Interviewer: The target is a transcription elongation factor from Flavobacteriales, possibly a single domain of it.

Target sequence: MEKLQLKKDILEAGKAKMEGVVNDFQERVNELKAAAGNDMQEIASQSESRTGSDIEFMDSLATQLDFAINELETLNRVDINTKHNKVEFGSVVVTDKRNLFVSTGIEEFEVGDKKYFGLSAQAPLYKNMAGCSQGDKVSFNGIEYKVLEVF

Starting nanobody, numbered sequentially like the target: QVQLQESGGGLVQAGGSLRLSCAASGRSISDYTMGWFRQAPGKEREFVAAVSKSGGLTYNADSVKGRFTISRDNAKNTVSLQMNSLKPEDTAVYYCAASLFLGWDEKLYLYWGQGTQVTVSS

Here is the predicted structure of the unmutated complex.
Amino acid sequence: MEKLQLKKDILEAGKAKMEGVVNDFQERVNELKAAAGNDMQEIASQSESRTGSDIEFMDSLATQLDFAINELETLNRVDINTKHNKVEFGSVVVTDKRNLFVSTGIEEFEVGDKKYFGLSAQAPLYKNMAGCSQGDKVSFNGIEYKVLEVF
Amino acid sequence: QVQLQESGGGLVQAGGSLRLSCAASGRSISDYTMGWFRQAPGKEREFVAAVSKSGGLTYNADSVKGRFTISRDNAKNTVSLQMNSLKPEDTAVYYCAASLFLGWDEKLYLYWGQGTQVTVSS
């Protein structure tokens, strides 16, 4: 498989993973609206003494949904036609421990028989890897990562 | 809803070790990234460590780099934090948290425990 085609497949799989998260959040928000009502007037009329743990939880869900949408927009900015030889945004990094797609924080997903994680450029591990090339070693929390390939 | 309960906090001498545990109920943690955060008096809560759903990737804050190890046991529905080489600046309330995102920002974490106090004496 050519590396640019593999990167395209990785990007599409990562997007699908994030879209699944968005769908899960949307479903949870809809369930809460059905159970508690979604009218702010109803919440206010029920009493100001209600501390609103349901309200705080719904606010957390809304914040996480907005985050997921923004992460999808970030994935749309990846230029799959750019070849990389160092760890930077849009690169795929193959290590002796795991495979990383530098984009956004994405839980494990599969492309072919390989597993990948999305790695945000703001993640602690990325800050140690940024600018590394094939053959470089990076220590993070007592674990040594050897960069085997970047593309 | 997943409910999280931390345990294992206490008083420990500088240089010592402590192991925190977080028991989950209601739902399996196998669907979540699990994390630990801490808050010292008068300070904002800060990220300590996170572990992916499968355990295949971990993150640690720079301040605990090389000293703290997060682990999870999905079969027992628990997540743990092994803390070695403790320093007085590690004194804080430690919180277990769960997220659908692989991340370190507390805004990403939906479910939170009540916290457990860790005090490191000099």

Designer: All structures and binding effects here are computed predictions, with no experimental measurements behind them.

Interviewer: What does D105I do in the binder's CDR3?

Designer: It comes out ahead in the prediction and becomes the working design. The aspartate has no stable partner, while isoleucine grazes target F67, and binder K107 gains a backbone hydrogen bond to target Q64. A nonpolar side chain probably suits this aromatic neighbour, even though binder T33 loses its hydrogen bond to target E107.

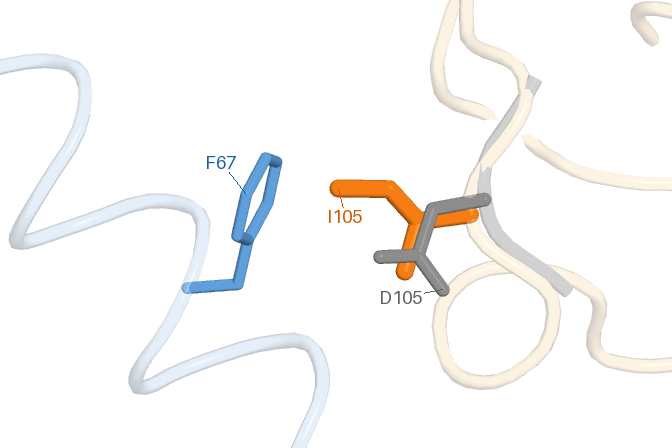
D105I beside target F67, with the old side chain gray, the new one orange and target residues blue. Dashes in these pictures mark polar contacts in a single prediction; only those that persist from model to model count as bonds in the text.

Interviewer: What about S54D/L102F, in CDR2 and CDR3?

Designer: Computed binding goes down sharply. Binder D54 forms a salt bridge with target R98 but sits near the like-charged E108. The phenylalanine rests against target E107 and F117, which leucine only brushes, and binder G56 loses its backbone hydrogen bond to R98. Repulsion or added bulk could be responsible.

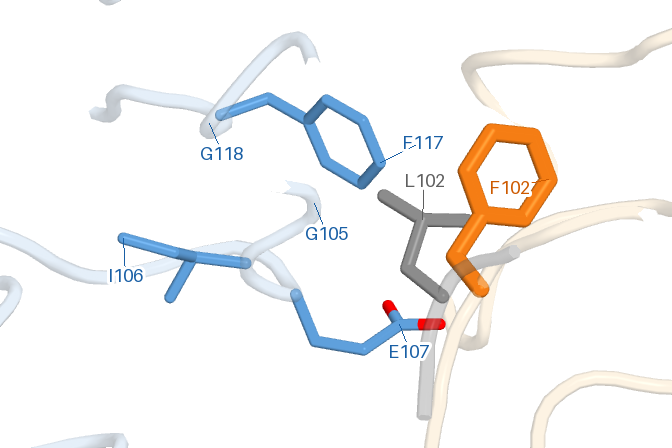
L102F with target G105, I106, E107, F117 and G118.

Interviewer: And L108F, in CDR3?

Designer: That is predicted to be deleterious. Both side chains lie against target F67, so the ring finds no new partner, while binder F101 loses contact with target M18 and A68. The extra bulk may disturb F101's fit.

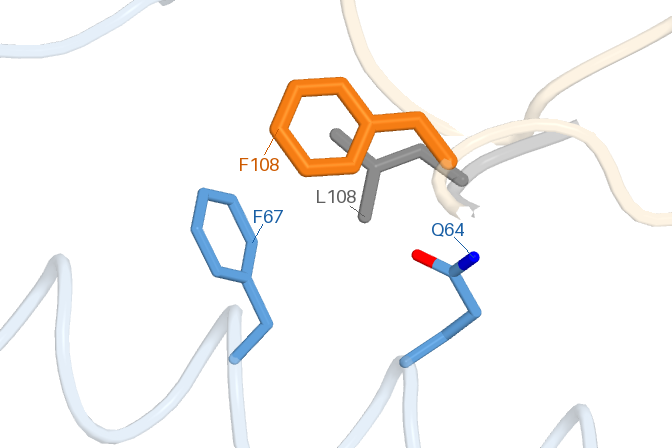
L108F with target Q64 and F67.

Interviewer: How does F101Y fare in the same loop?

Designer: It comes out far behind in the prediction. Phenylalanine nestles among the target's helical residues M18, V21, F25, Q64, F67 and A68. Tyrosine keeps only M18 and F67 and shifts toward E71 and G105, suggesting that this largely nonpolar pocket accommodates a hydroxyl poorly.

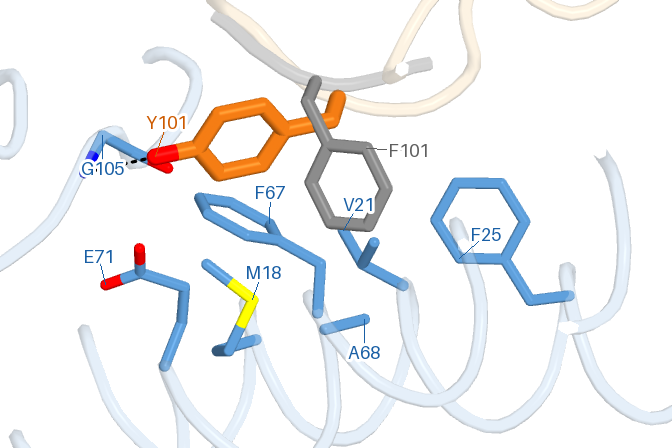
F101Y with target M18, V21, F25, F67, A68, E71 and G105.

Interviewer: What happens with W104F, also in CDR3?

Designer: Computed binding goes down. Tryptophan spans target S120, Q122, A123 and P124, whereas phenylalanine no longer reaches S120. The broader ring seems to cover this surface better.

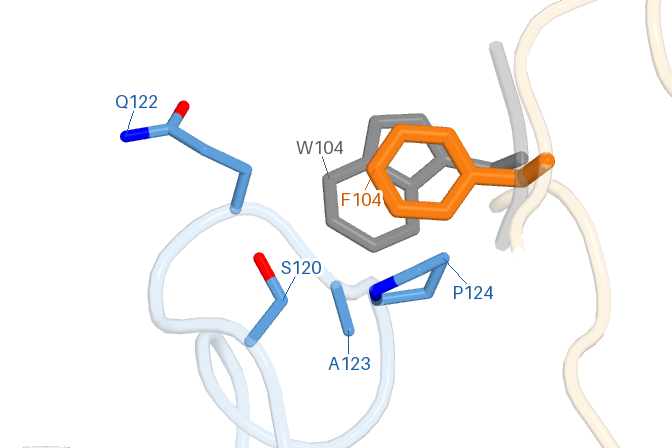
W104F with target S120, Q122, A123 and P124.

Interviewer: Take S52H/F101V, across CDR2 and CDR3.

Designer: The pair is predicted to be strongly deleterious, and the variant cannot be placed reliably on the target. Valine would underfill the F101 pocket, and histidine might crowd target E107 and F117, which serine just skims. Both explanations are conjecture.

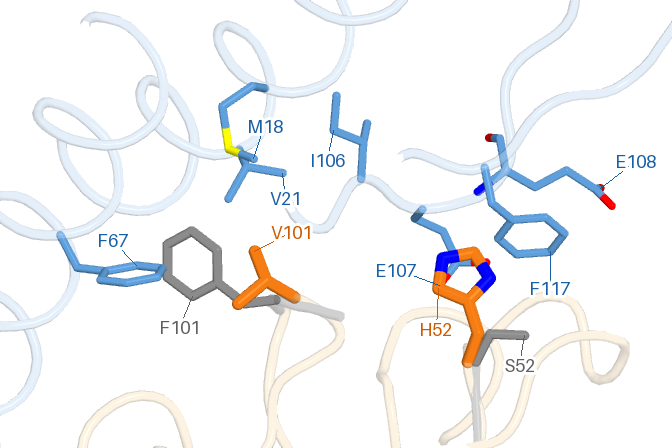
S52H/F101V laid onto the earlier design's pose, with target M18, V21, F67, E107 and F117.

Interviewer: And F101N by itself?

Designer: Computed binding drops steeply, again with no trustworthy binding geometry. A small polar amide probably cannot replace the ring's hydrophobic contact with target M18, V21 and F25. Here the loss traces to position 101 alone.

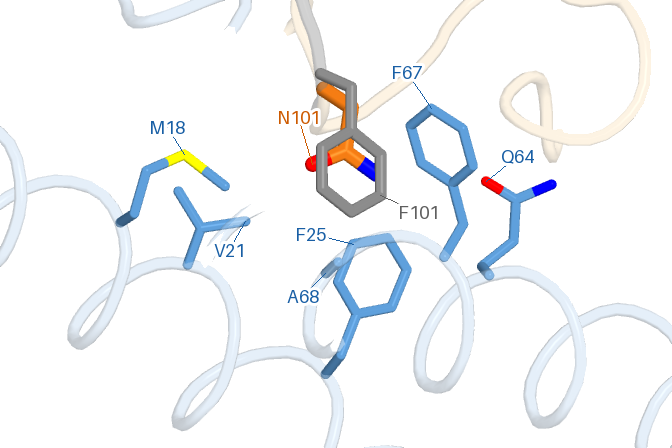
F101N with target M18, V21, F25, Q64, F67 and A68.

Interviewer: What does G56F/L110G give, in CDR2 and CDR3?

Designer: This variant falls behind in the prediction. The phenylalanine contacts target R98, L100, F117, L125 and Y145, but glycine's backbone hydrogen bond to R98 disappears. Removing the leucine gives up target F57, and binder Y59 and F101 also lose contacts. Those losses may outweigh the new packing, though the mutations' effects cannot be separated.

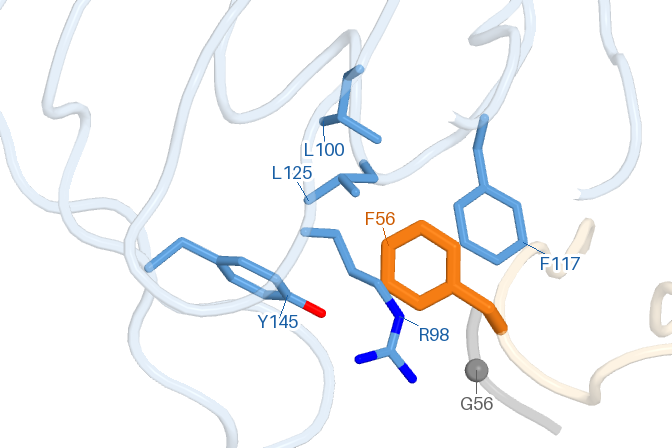
G56F with target R98, L100, F117, L125 and Y145.

Interviewer: How about Y59D in CDR2?

Designer: It is predicted to be beneficial and joins D105I in the working design. Tyrosine lies across target L119, A123, P124 and L125. Aspartate retains P124 and L125, adds F140 and hydrogen-bonds to the L125 backbone, while binder K65 gains a hydrogen bond to target N128. Well-placed polar contacts appear to be worth more here than the ring.

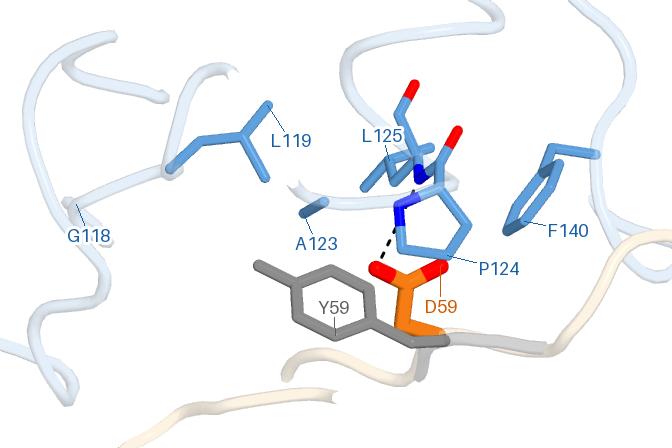
Y59D with target L119, A123, P124, L125 and F140.

Interviewer: And nearby L57W?

Designer: Computed binding goes down by a large margin. Leucine sits against target F117, while tryptophan makes only glancing contact with F117 and R98. The hydrogen bonds from binder D59 to target L125 and binder N60 to target N141 both vanish, so the bulk may displace this stretch. A new salt bridge between binder R27 and target E31 does not compensate.

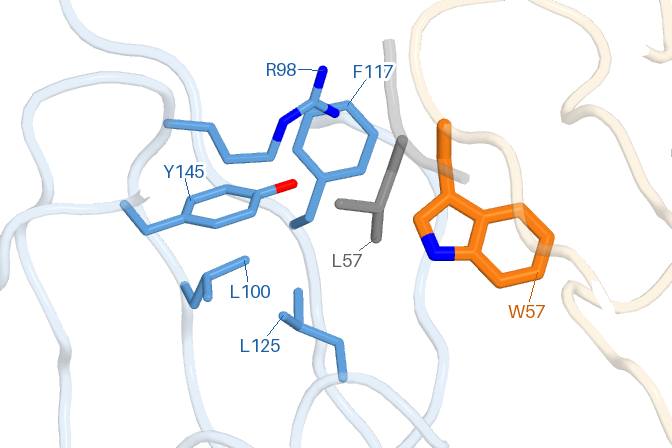
L57W with target R98, L100, F117, L125 and Y145.

Interviewer: What does K53R change in CDR2?

Designer: It is predicted to be neutral, so lysine stays. Both residues lie against target E107 and make a backbone hydrogen bond with it, an interaction that probably depends little on which long, positive side chain is present.

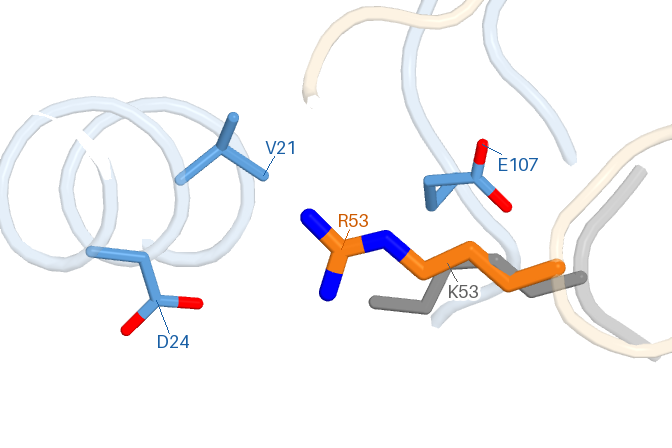
K53R with target V21, D24 and E107.

Interviewer: What about K107P/L108Y in CDR3?

Designer: Computed binding goes up, and both mutations enter the working design. Proline trades lysine's backbone hydrogen bond to target Q64 for packing against F67. Tyrosine keeps leucine's F67 contact and hydrogen-bonds to target E71 and the G105 backbone, while binder S54 gains a hydrogen bond to target E108. The hydroxyl could explain the contrast with L108F, but proline's contribution is not isolated.

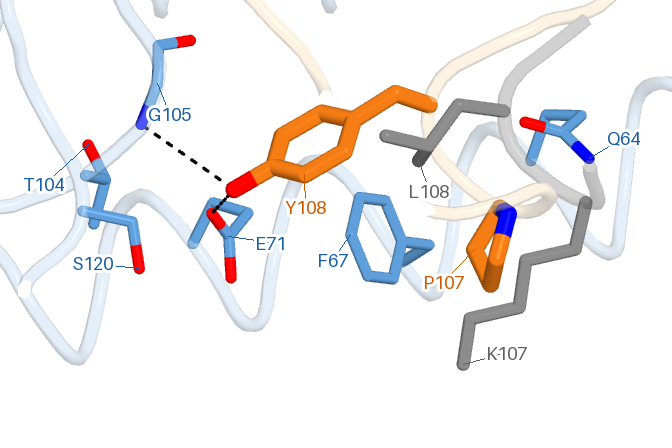
K107P/L108Y with target Q64, F67, E71 and G105.

Interviewer: How does F101Y behave in this background?

Designer: It comes out behind in the prediction. This time tyrosine preserves the contacts with target M18, V21, F25 and A68 and adds hydrogen bonds to the Q64 and A68 backbone, though binder Y108 loses its packing on target G105. The contacts do not readily explain the decline; burying a hydroxyl may cost more than those bonds repay.

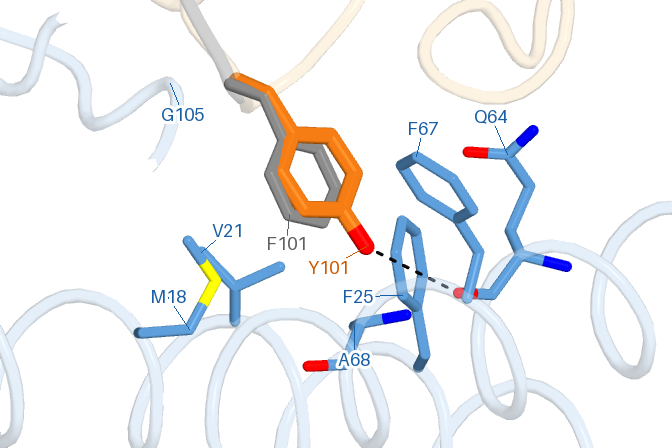
F101Y with target M18, V21, F25, Q64 and A68.

Interviewer: And L102P/Y108K, both in CDR3?

Designer: The prediction puts it far behind, with no dependable bound arrangement. Binder L102 nestles against target G105, I106 and F117 and shares a backbone hydrogen bond with G105. Proline lacks an amide hydrogen and could break that pairing, while lysine removes the ring and hydroxyl that engage target F67, E71 and G105. Either change might be enough.

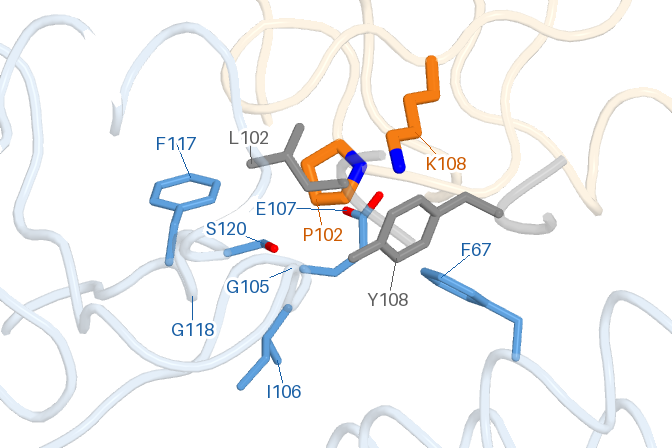
L102P/Y108K with target F67, G105, I106, E107 and F117.

Interviewer: What happens with S52D in CDR2?

Designer: It is predicted to be strongly deleterious. Aspartate keeps serine's contact with target F117 but brings a negative charge close to target E107. Binder T33 loses its packing on E107, and binder L102 its backbone bond to target G105. Repulsion in a tight space is a plausible cause.

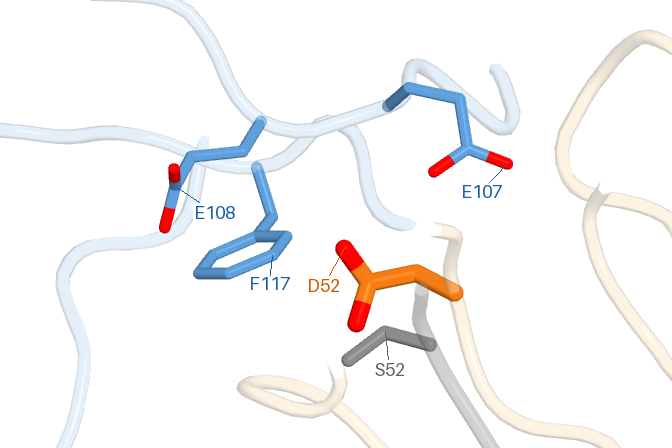
S52D with target E107, E108 and F117.

Interviewer: How does F101I/Y111W do in CDR3?

Designer: Computed binding goes down. Isoleucine holds target V21 and A68 but loses M18 and F25. Position 111 merely exchanges a faint contact with target R28 for one with F57. An underfilled pocket is the likelier explanation, although the mutations come together.

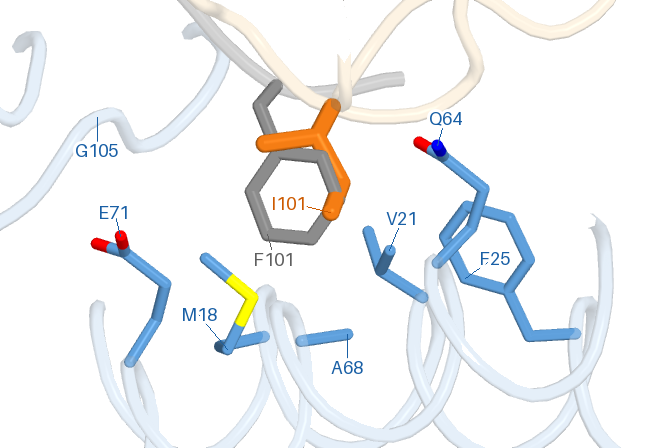
F101I with target M18, V21, F25, Q64 and A68.

Interviewer: And R27Y/L110W, in CDR1 and CDR3?

Designer: That pair comes out far behind in the prediction. Neither residue at position 27 has a lasting target contact. Tryptophan keeps leucine's contact with target Q64 but swaps L61 for F25. It may fit the helix poorly, yet these modest changes do not explain so large a drop.

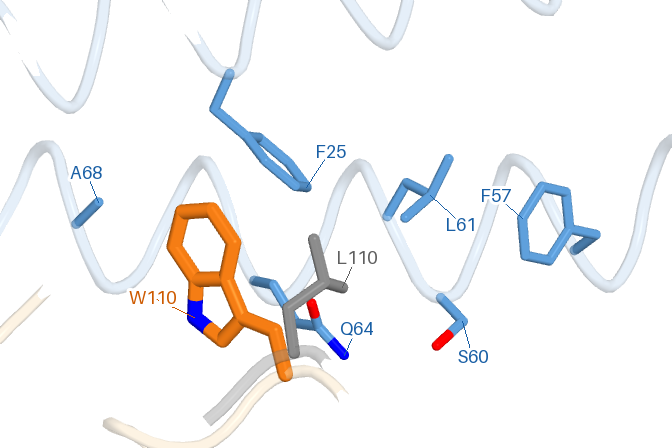
L110W with target F25, F57, S60, L61 and Q64.

Interviewer: Which design is best overall?

Designer: Y59D/D105I/K107P/L108Y comes out far ahead of the start in the prediction, with moderate confidence in its modelled interface.

Final sequence: QVQLQESGGGLVQAGGSLRLSCAASGRSISDYTMGWFRQAPGKEREFVAAVSKSGGLTDNADSVKGRFTISRDNAKNTVSLQMNSLKPEDTAVYYCAASLFLGWIEPYYLYWGQGTQVTVSS

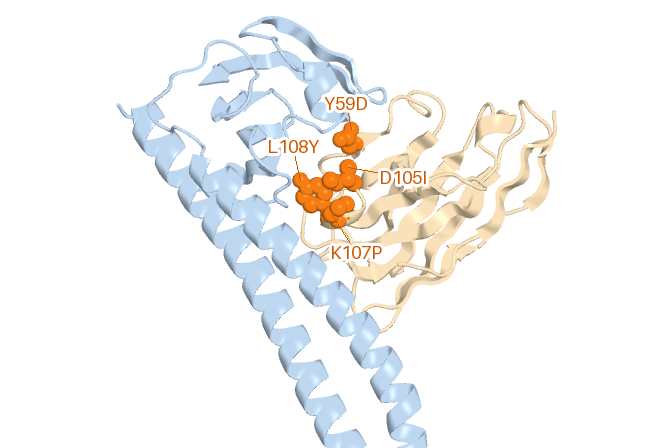
The final complex, with the target pale blue, the binder pale orange and side chains that differ from the start as orange spheres.

Interviewer: What does this target want from a binder?

Designer: The predictions favor a largely hydrophobic CDR3 with precisely placed hydrogen bonds. Binder F101 fills the pocket at target M18, V21, F25 and A68, and binder W104 covers target S120 and Q122 through P124. The binder's nonpolar I105 and P107 meet target F67, while binder Y108 adds a hydroxyl for target E71 and G105. Leucine appears to suit binder positions 102 and 110, although substitutions there come only in pairs.

In CDR2, they favor a small, uncharged residue at 52, lysine or arginine at 53, leucine at 57 against target F117, and aspartate at 59 for the target's L125 backbone. They disfavor negative charge beside target E107, tryptophan at binder position 57, a smaller ring at 104, and smaller or more polar replacements for F101.